# Side-chain recognition between a helical minibinder and D-ribose pyranase

The target was a D-ribose pyranase from Actinomycetes, an enzyme that interconverts the ring forms of ribose. Its binding site consisted mostly of loops and a short stretch of helix, offering a mixture of aromatic, aliphatic and charged side chains.

Target sequence, possibly one domain of the protein: MSNSPSNSADDNQLRKVHRMINGSVTHPDVLAALARAGHTSKVLIADGHFPAATLLSPQVPRVFLNYAPGLLSVSDVLGPLLEAVEVQDVVAATFEDGSKPPIWEDYLRLLPDHLHLGEVKGSELTTAFTDQELGLAILTGELRAASCIVLTLGLRTS

Starting binder, 64 residues: MNMDAKLLDIFRYFAYQYKWFIENGKSLDFIYGELKPFFLAIGYSEEQFEELYAYIIKAYEEEQ

Structure prediction before any mutation:
Amino acid sequence: MSNSPSNSADDNQLRKVHRMINGSVTHPDVLAALARAGHTSKVLIADGHFPAATLLSPQVPRVFLNYAPGLLSVSDVLGPLLEAVEVQDVVAATFEDGSKPPIWEDYLRLLPDHLHLGEVKGSELTTAFTDQELGLAILTGELRAASCIVLTLGLRTS
Amino acid sequence: MNMDAKLLDIFRYFAYQYKWFIENGKSLDFIYGELKPFFLAIGYSEEQFEELYAYIIKAYEEEQ
């Protein structure tokens, strides 16, 4: 027999503390941007070669997680982010001939079964979002070509 | 080719892409087809792409 979740003030405070200590994303600038992004906002996780200064509006908040070549990878960022937020839609870059870049093996392993992984050619990546929609760009050290992915945030249930 | 700040940003992107593709066994035809549509999509001409692409190839070969 399952119990209904407790909703007392003490239980709510304990859940907040556990999320602060045990959350999958702890980077303060990422957390702040996610808190502001709201539902239907989009998050770009970009490979290390993505020309953000050229392709993104100056107003798009950026977080740099490109410590060294290969660090962090897009997959390193994607995994914890999927645990931290609700995602309702996903679009990932393909090569221009439509073939799948190597990182797609990681996407298929990491993404929950209910999410269909949409496609966009690298040359058309910016059609996956508008400036108003894009609440955060995370710039990584990912070396694999065409490894950019766009998440559309859904409703939070916490 | 005159390299403003935006074109320099694009040069770096394409140079890394070219290097990665060559080192991962992609054909020159594949690489050309991969880079050209992106370059044109950001608003430059075919002539500008051909000049940039030639610089990228030369730069890569000089590093070898």

All structures and effects on binding described here came from a structure prediction model and are estimates, not measurements.

The binder's first helix lay along the target's His49, Pro51 and Thr54 and reached Arg144 and Ala145. Its second helix faced the target's Leu55, Phe95, Glu96 and Ser123. Each variant was compared with its parent, the best design up to that point. Mutations always refer to binder residues.

## Trp20Met/Phe30Asn

The binder's Trp20 rested against the target's Pro102, Arg144 and Ala145, while Phe30 met the target's Phe95. Exchanging them for methionine and asparagine gave a large predicted loss. The variant could not be placed reliably on the target. Two broad aromatic surfaces had gone at once, and either might have been needed.

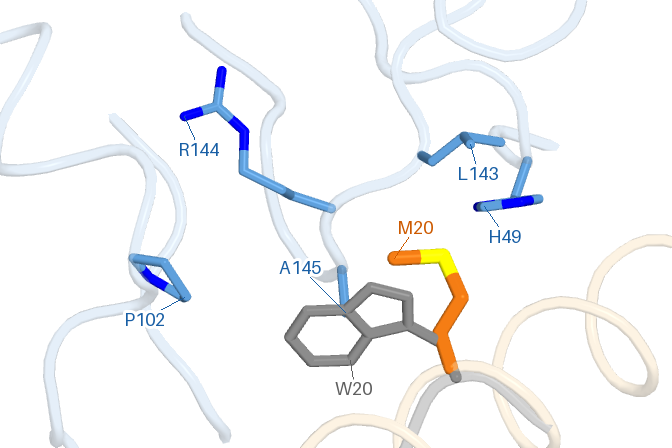
Trp20Met overlaid on the parent's pose near Pro102, Arg144 and Ala145, with the old side chain gray, the new one orange and target residues blue. In every panel, a dashed line is a polar contact in that particular model; the description keeps to bonds found in a majority of the models.

## Tyr13Asn/Gln17Tyr

Tyr13 lay against the target's His49 and Pro51, whereas Gln17 only grazed His49, Ala145 and Ala146. With asparagine at 13 and tyrosine at 17, predicted affinity fell sharply. Asn13 hydrogen-bonded to the His49 backbone and Tyr17 touched His49 and Ala145, but position 13 no longer reached Pro51, and the binder's Ile10 left Thr54. The new contacts may have been poor compensation for an aromatic ring against proline.

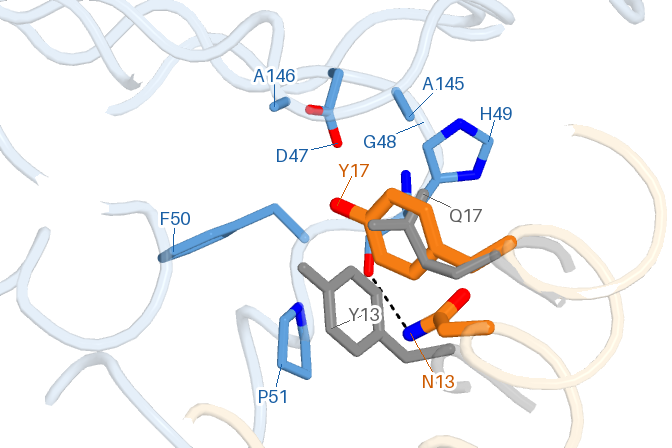
Tyr13Asn/Gln17Tyr with the target's His49, Pro51, Ala145 and Ala146.

## Phe30Leu/Glu34Asp

Both Phe30 and Glu34 leaned on the target's Phe95. Glu34 also touched Glu96 and hydrogen-bonded to its backbone, despite their like charges. The leucine and aspartate variant was a much poorer predicted binder, with no dependable pose. Both mutations kept the general chemistry, which suggested that ring shape at 30 or reach at 34 mattered.

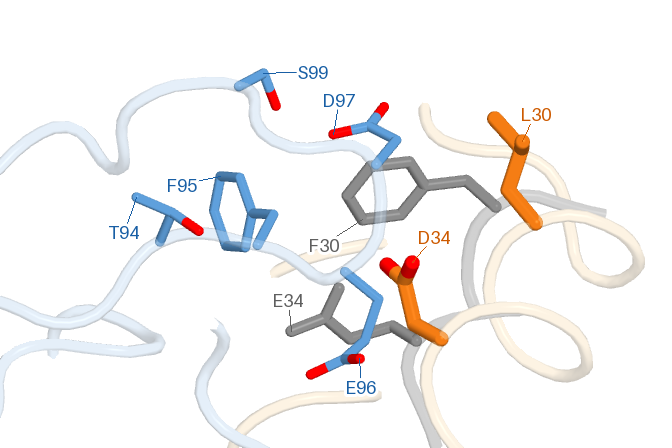
Phe30Leu/Glu34Asp beside the target's Phe95 and Glu96.

## Phe30Thr/Glu34Met

The same two neighbors of the target's Phe95 became threonine and methionine. The predicted effect was strongly negative, and the binder's position was uncertain. Methionine removed the like-charge pairing with Glu96 but lacked the carboxylate for the backbone hydrogen bond, while threonine offered far less surface than phenylalanine.

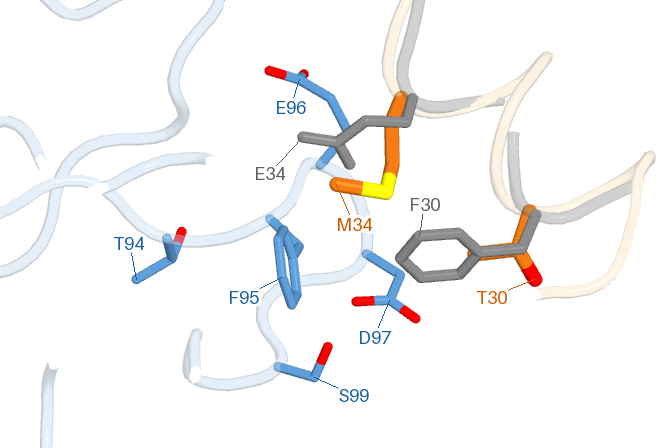
Phe30Thr/Glu34Met superimposed on the parent's pose at the target's Phe95 and Glu96.

## Tyr16Ile/Glu34Leu

Tyr16, which touched the target's His49, became isoleucine, and Glu34, on the Phe95 loop, became leucine. This variant ranked far lower and yielded no trustworthy complex. Neither aliphatic side chain can form hydrogen bonds, so hydrophobic bulk apparently could not replace at least one of the original residues.

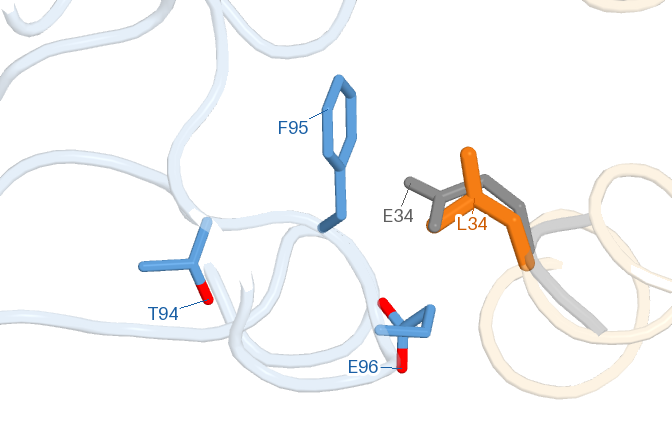
Glu34Leu overlaid on the parent's pose near the target's Thr94, Phe95 and Glu96.

## Tyr13Phe/Glu34Gln

These mutations removed the hydroxyl from Tyr13, beside the target's His49 and Pro51, and the charge from Glu34, beside Phe95 and Glu96. A large predicted loss followed, with no well-defined binding mode. Since both shapes were nearly preserved, the hydroxyl, the carboxylate or both probably contributed.

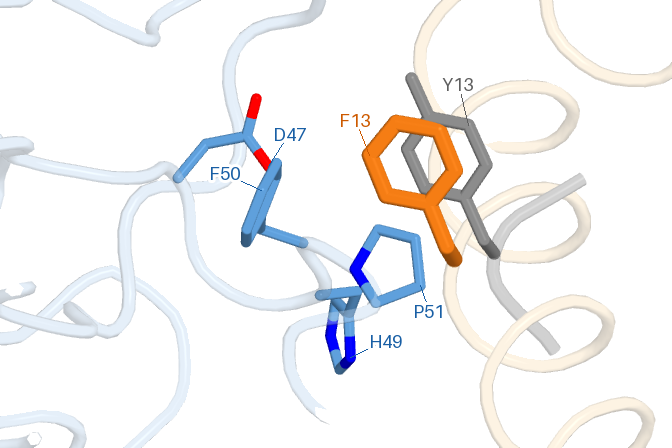
Tyr13Phe among the target's Asp47, His49, Phe50 and Pro51.

## Glu34Tyr/Ala41Val

Tyrosine replaced Glu34 at the target's Glu96 backbone, and valine replaced Ala41, which touched the target's Ser123. Predicted affinity dropped steeply, and the model settled on no clear arrangement. The ring may have been unable to reproduce glutamate's hydrogen bond, and branched valine is also less suited to a helix than alanine.

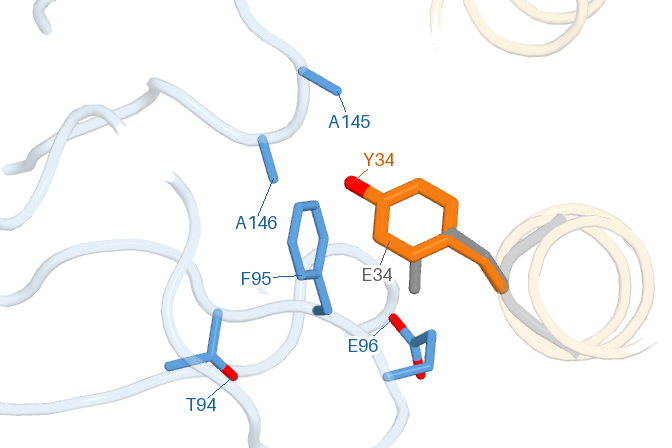
Glu34Tyr laid onto the parent's pose near the target's Phe95, Glu96 and Ala145.

## Gln17Ser/Trp20His

Gln17, in marginal contact with the target's His49, Ala145 and Ala146, was shortened to serine. Trp20, against Pro102, Arg144 and Ala145, became histidine. The pair ranked much lower and could not be positioned with confidence. A smaller, more polar ring plausibly covered too little of tryptophan's patch, although serine may have shared responsibility.

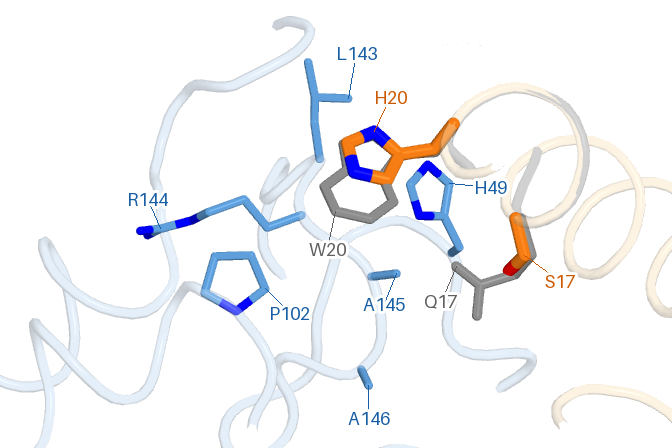
Gln17Ser/Trp20His overlaid on the parent's pose near the target's His49, Pro102, Arg144 and Ala145.

## Gln17Glu/Gly33Asn

Glutamate replaced the loosely engaged Gln17, and asparagine replaced Gly33, which just brushed the target's Glu96. The result was a predicted gain, and this variant became the parent. Glu17 hydrogen-bonded to the target's His49 and rested against Ala145, though it came near the like-charged Asp47. Asn33 remained peripheral. The new hydrogen bond may have helped, as may replacing a flexible glycine within a helix.

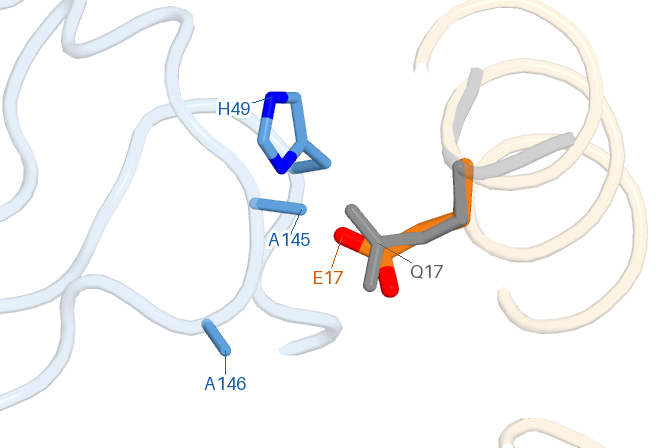
Gln17Glu with the target's His49, Ala145 and Ala146.

## Glu17Met/Glu34Gly

Glu17, bonded to the target's His49, became methionine, and Glu34, bonded to the Glu96 backbone, became glycine. The variant was a far poorer predicted binder, without a credible pose. Each helix had lost a hydrogen bond to the target, and glycine probably loosened the second helix as well.

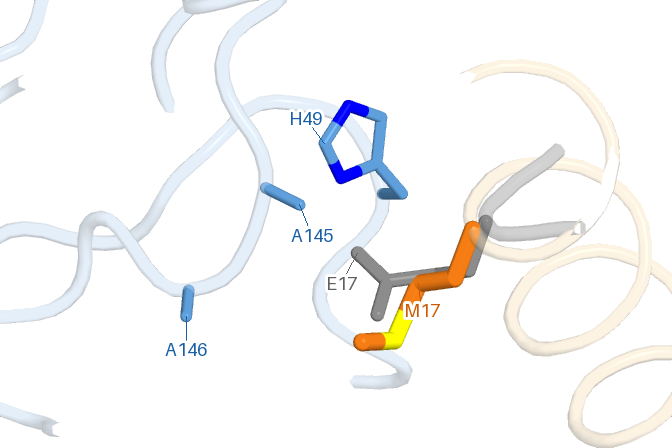
Glu17Met superimposed on the parent's pose near the target's His49, Ala145 and Ala146.

## Phe21His/Pro37Met

Phe21 contacted the target's Phe95 and Ala145, and Pro37 lay against Glu96. With histidine and methionine in their places, the predicted effect was heavily negative. His21 kept Phe95 but lost Ala145, while Met37 still met Glu96. Elsewhere, the binder's Asp9 lost its contact with Pro51 and the hydrogen bonds it made to Thr54 in the parent. Histidine may have been too polar for its surroundings, or removing proline may have reshaped the helix.

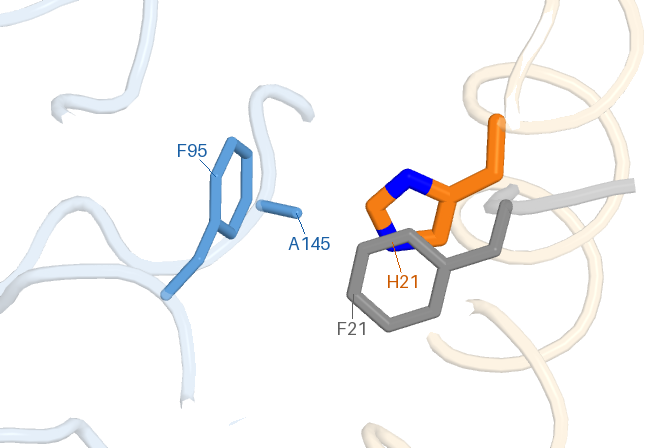
Phe21His next to the target's Phe95 and Ala145.

## Tyr13Leu/Phe38Tyr

Tyr13, against the target's His49 and Pro51, became leucine. Phe38, among Pro51, Leu55, Gly122 and Ser123, became tyrosine. Predicted affinity fell. Leu13 retained both partners, but Tyr38 lost Leu55, and the binder's Asp9 again withdrew from Pro51 and Thr54. The hydroxyl at 38 may have fitted poorly near Leu55, or leucine may have incompletely replaced the ring at 13.

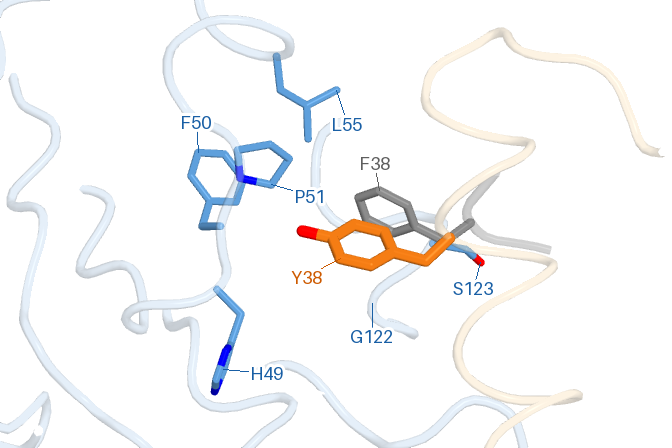
Phe38Tyr near the target's Pro51, Leu55, Gly122 and Ser123.

## Ile22Lys/Ile42Leu

Ile22, which had no lasting target contact, became lysine, and Ile42, at the fringe of the target's Leu55, became leucine. This variant ranked higher and was carried forward. Neither new residue added a contact. The binder's Tyr13 gained the target's Phe50, while Glu17 lost its hydrogen bond to His49. These shifts did not readily explain the result, though both new residues favor helices more than isoleucine does.

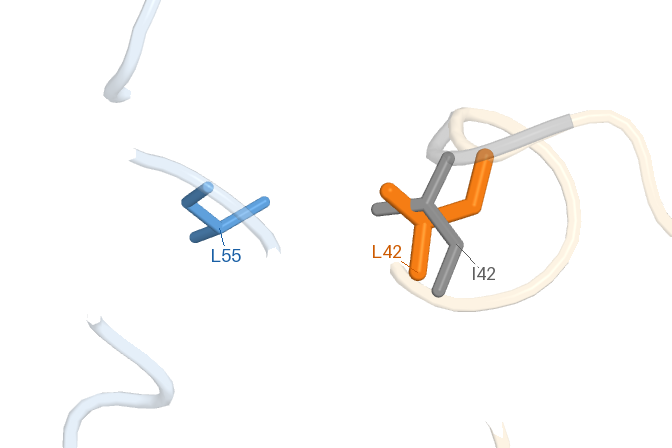
Ile42Leu beside the target's Leu55.

## Lys6Glu/Tyr16Arg

In the parent, Lys6 touched the target's Thr54 and Tyr16 touched His49. Changing them to glutamate and arginine brought a large predicted loss. Glu6 hydrogen-bonded to Thr54, but the binder's Asp9 lost its own bonds there, and Arg16 only skimmed Gly48 and His49. Flexible arginine probably covered the histidine less well than tyrosine had.

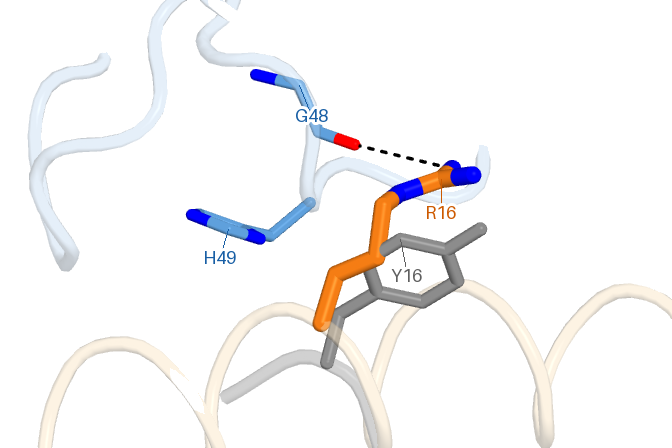
Tyr16Arg near the target's Gly48 and His49.

## Phe21Tyr/Ala41Met

Phe21, against the target's Phe95 and Ala145, gained a hydroxyl, and Ala41, now only grazing Ser123, became methionine. The variant ranked far below its parent. Tyr21 kept both partners, Met41 made only faint contact with Leu55 and Ser123, and the binder's Ile10 lost Pro51. Such modest changes left the cause unclear, but polarity at 21 or bulk at 41 could have been unfavorable.

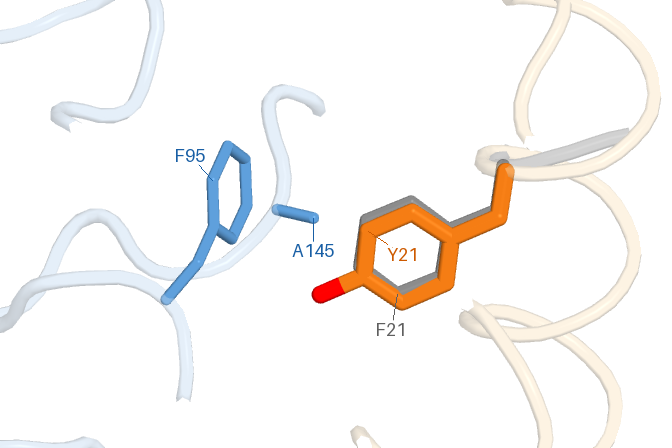
Phe21Tyr with the target's Phe95 and Ala145.

## Ala5Pro/Tyr16Ala

Ala5, with no persistent target contact, became proline, and Tyr16, against the target's His49, became alanine. The predicted effect was negative. Pro5 stayed off the interface and Ala16 scarcely reached His49, although the binder's Glu17 now lay against that residue. Loss of the ring was a likely cause, but proline could also have disturbed the start of the helix.

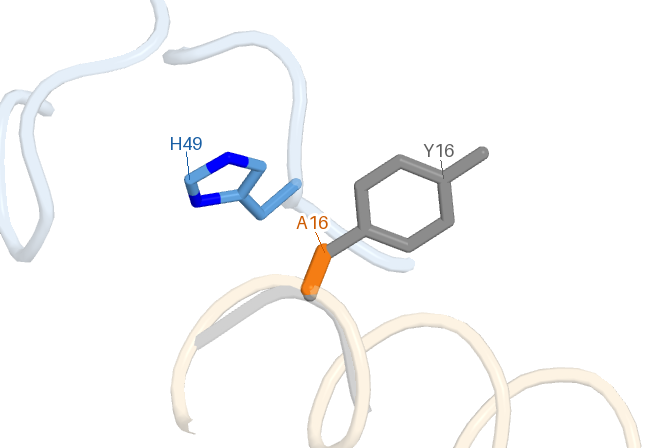
Tyr16Ala facing the target's His49.

## Tyr16Ala/Glu17Ser

Here the removal of Tyr16's ring from the target's His49 was paired with serine in place of Glu17, which sat near Asp47. The variant was a poorer predicted binder. Ser17 hydrogen-bonded to His49 through both side chain and backbone, but Ala16 hardly met it, and the binder's Asp9 lost Pro51 and Thr54. Extra hydrogen bonds and relief of charge repulsion apparently did not offset what was lost.

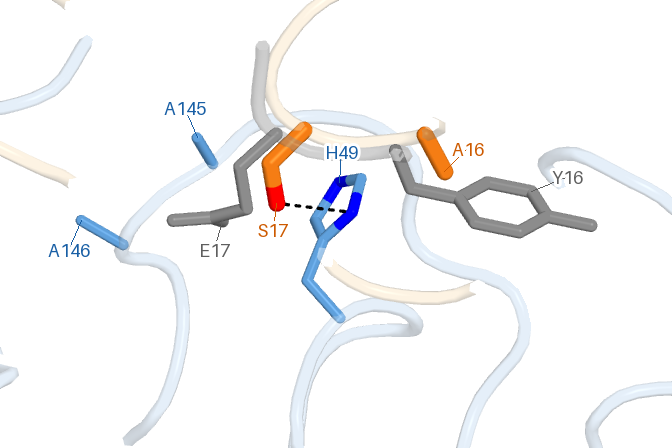
Tyr16Ala/Glu17Ser near the target's His49, Ala145 and Ala146.

## Phe14Leu/Phe21Leu

Leucine replaced both Phe14, which had no regular target contact, and Phe21, against the target's Phe95 and Ala145. Predicted affinity rose, and both mutations were kept. Leu21 preserved both contacts, while Leu14 stayed off the interface. The binder's Tyr13 gained a hydrogen bond to the target's Asp47, and Glu17 gained one to the Ala146 backbone. Ile10 lost Pro51 and Asp9 lost its bonds to Thr54, so those bonds appeared dispensable. The smaller nonpolar side chains may have let the first helix settle differently, though neither could be credited alone.

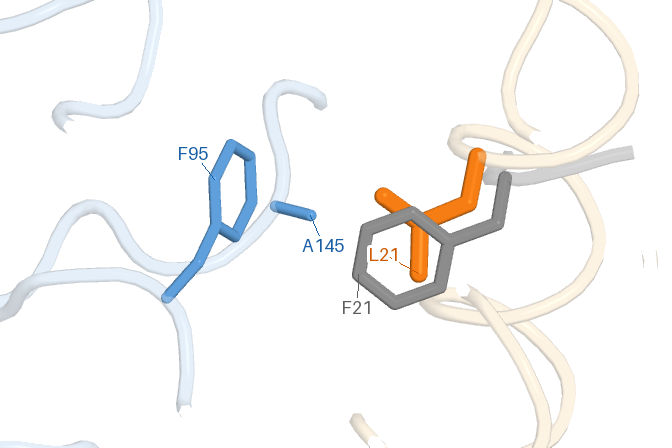
Phe21Leu beside the target's Phe95 and Ala145.

## The resulting design

The best design carried Phe14Leu/Gln17Glu/Phe21Leu/Ile22Lys/Gly33Asn/Ile42Leu. It ranked far higher than the starting binder, and its interface was predicted with confidence.

Final sequence: MNMDAKLLDIFRYLAYEYKWLKENGKSLDFIYNELKPFFLALGYSEEQFEELYAYIIKAYEEEQ

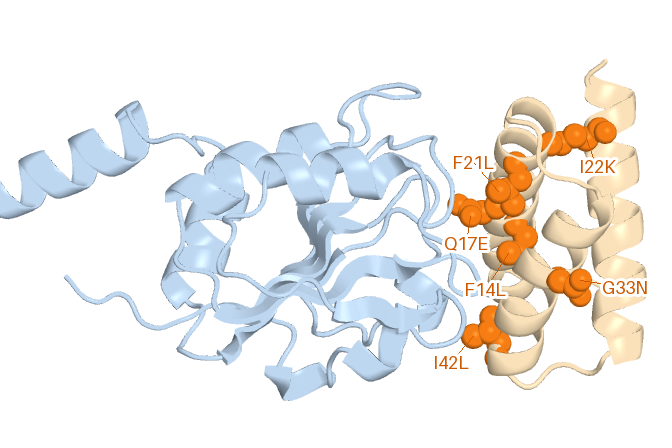
The final complex, with the target pale blue, the binder pale orange and side chains that differ from the start shown as orange spheres.

## What this target wants from a binder

Because mutations came in pairs, each positional preference remained an inference. On the first helix, the predictions favored Tyr13, whose ring spanned the target's Asp47 to Pro51 loop and whose hydroxyl could bond to Asp47. They also favored Tyr16 against His49, Glu17 reaching the Ala146 backbone, and the broad ring of Trp20 across Pro102, Leu143, Arg144 and Ala145. Position 21, facing Phe95 and Ala145, suited a nonpolar residue, with leucine in the best design.

On the second helix, the predictions favored Phe30 against the target's Phe95 and Glu34 bonded to the Glu96 backbone. Phe38 near Leu55 and Ser123, a small Ala41 against Ser123, and Leu42 against Thr54 completed that face.

The predictions disfavored shrinking the aromatic residues at 13, 16, 20 and 30, placing polar rings at 21 or 38, and enlarging 41. Every variant that replaced Glu34 lost a reliable pose, so a nearby like charge was not reason enough to remove a hydrogen-bonding glutamate. The predicted gains came from keeping these central contacts while adjusting their neighbors.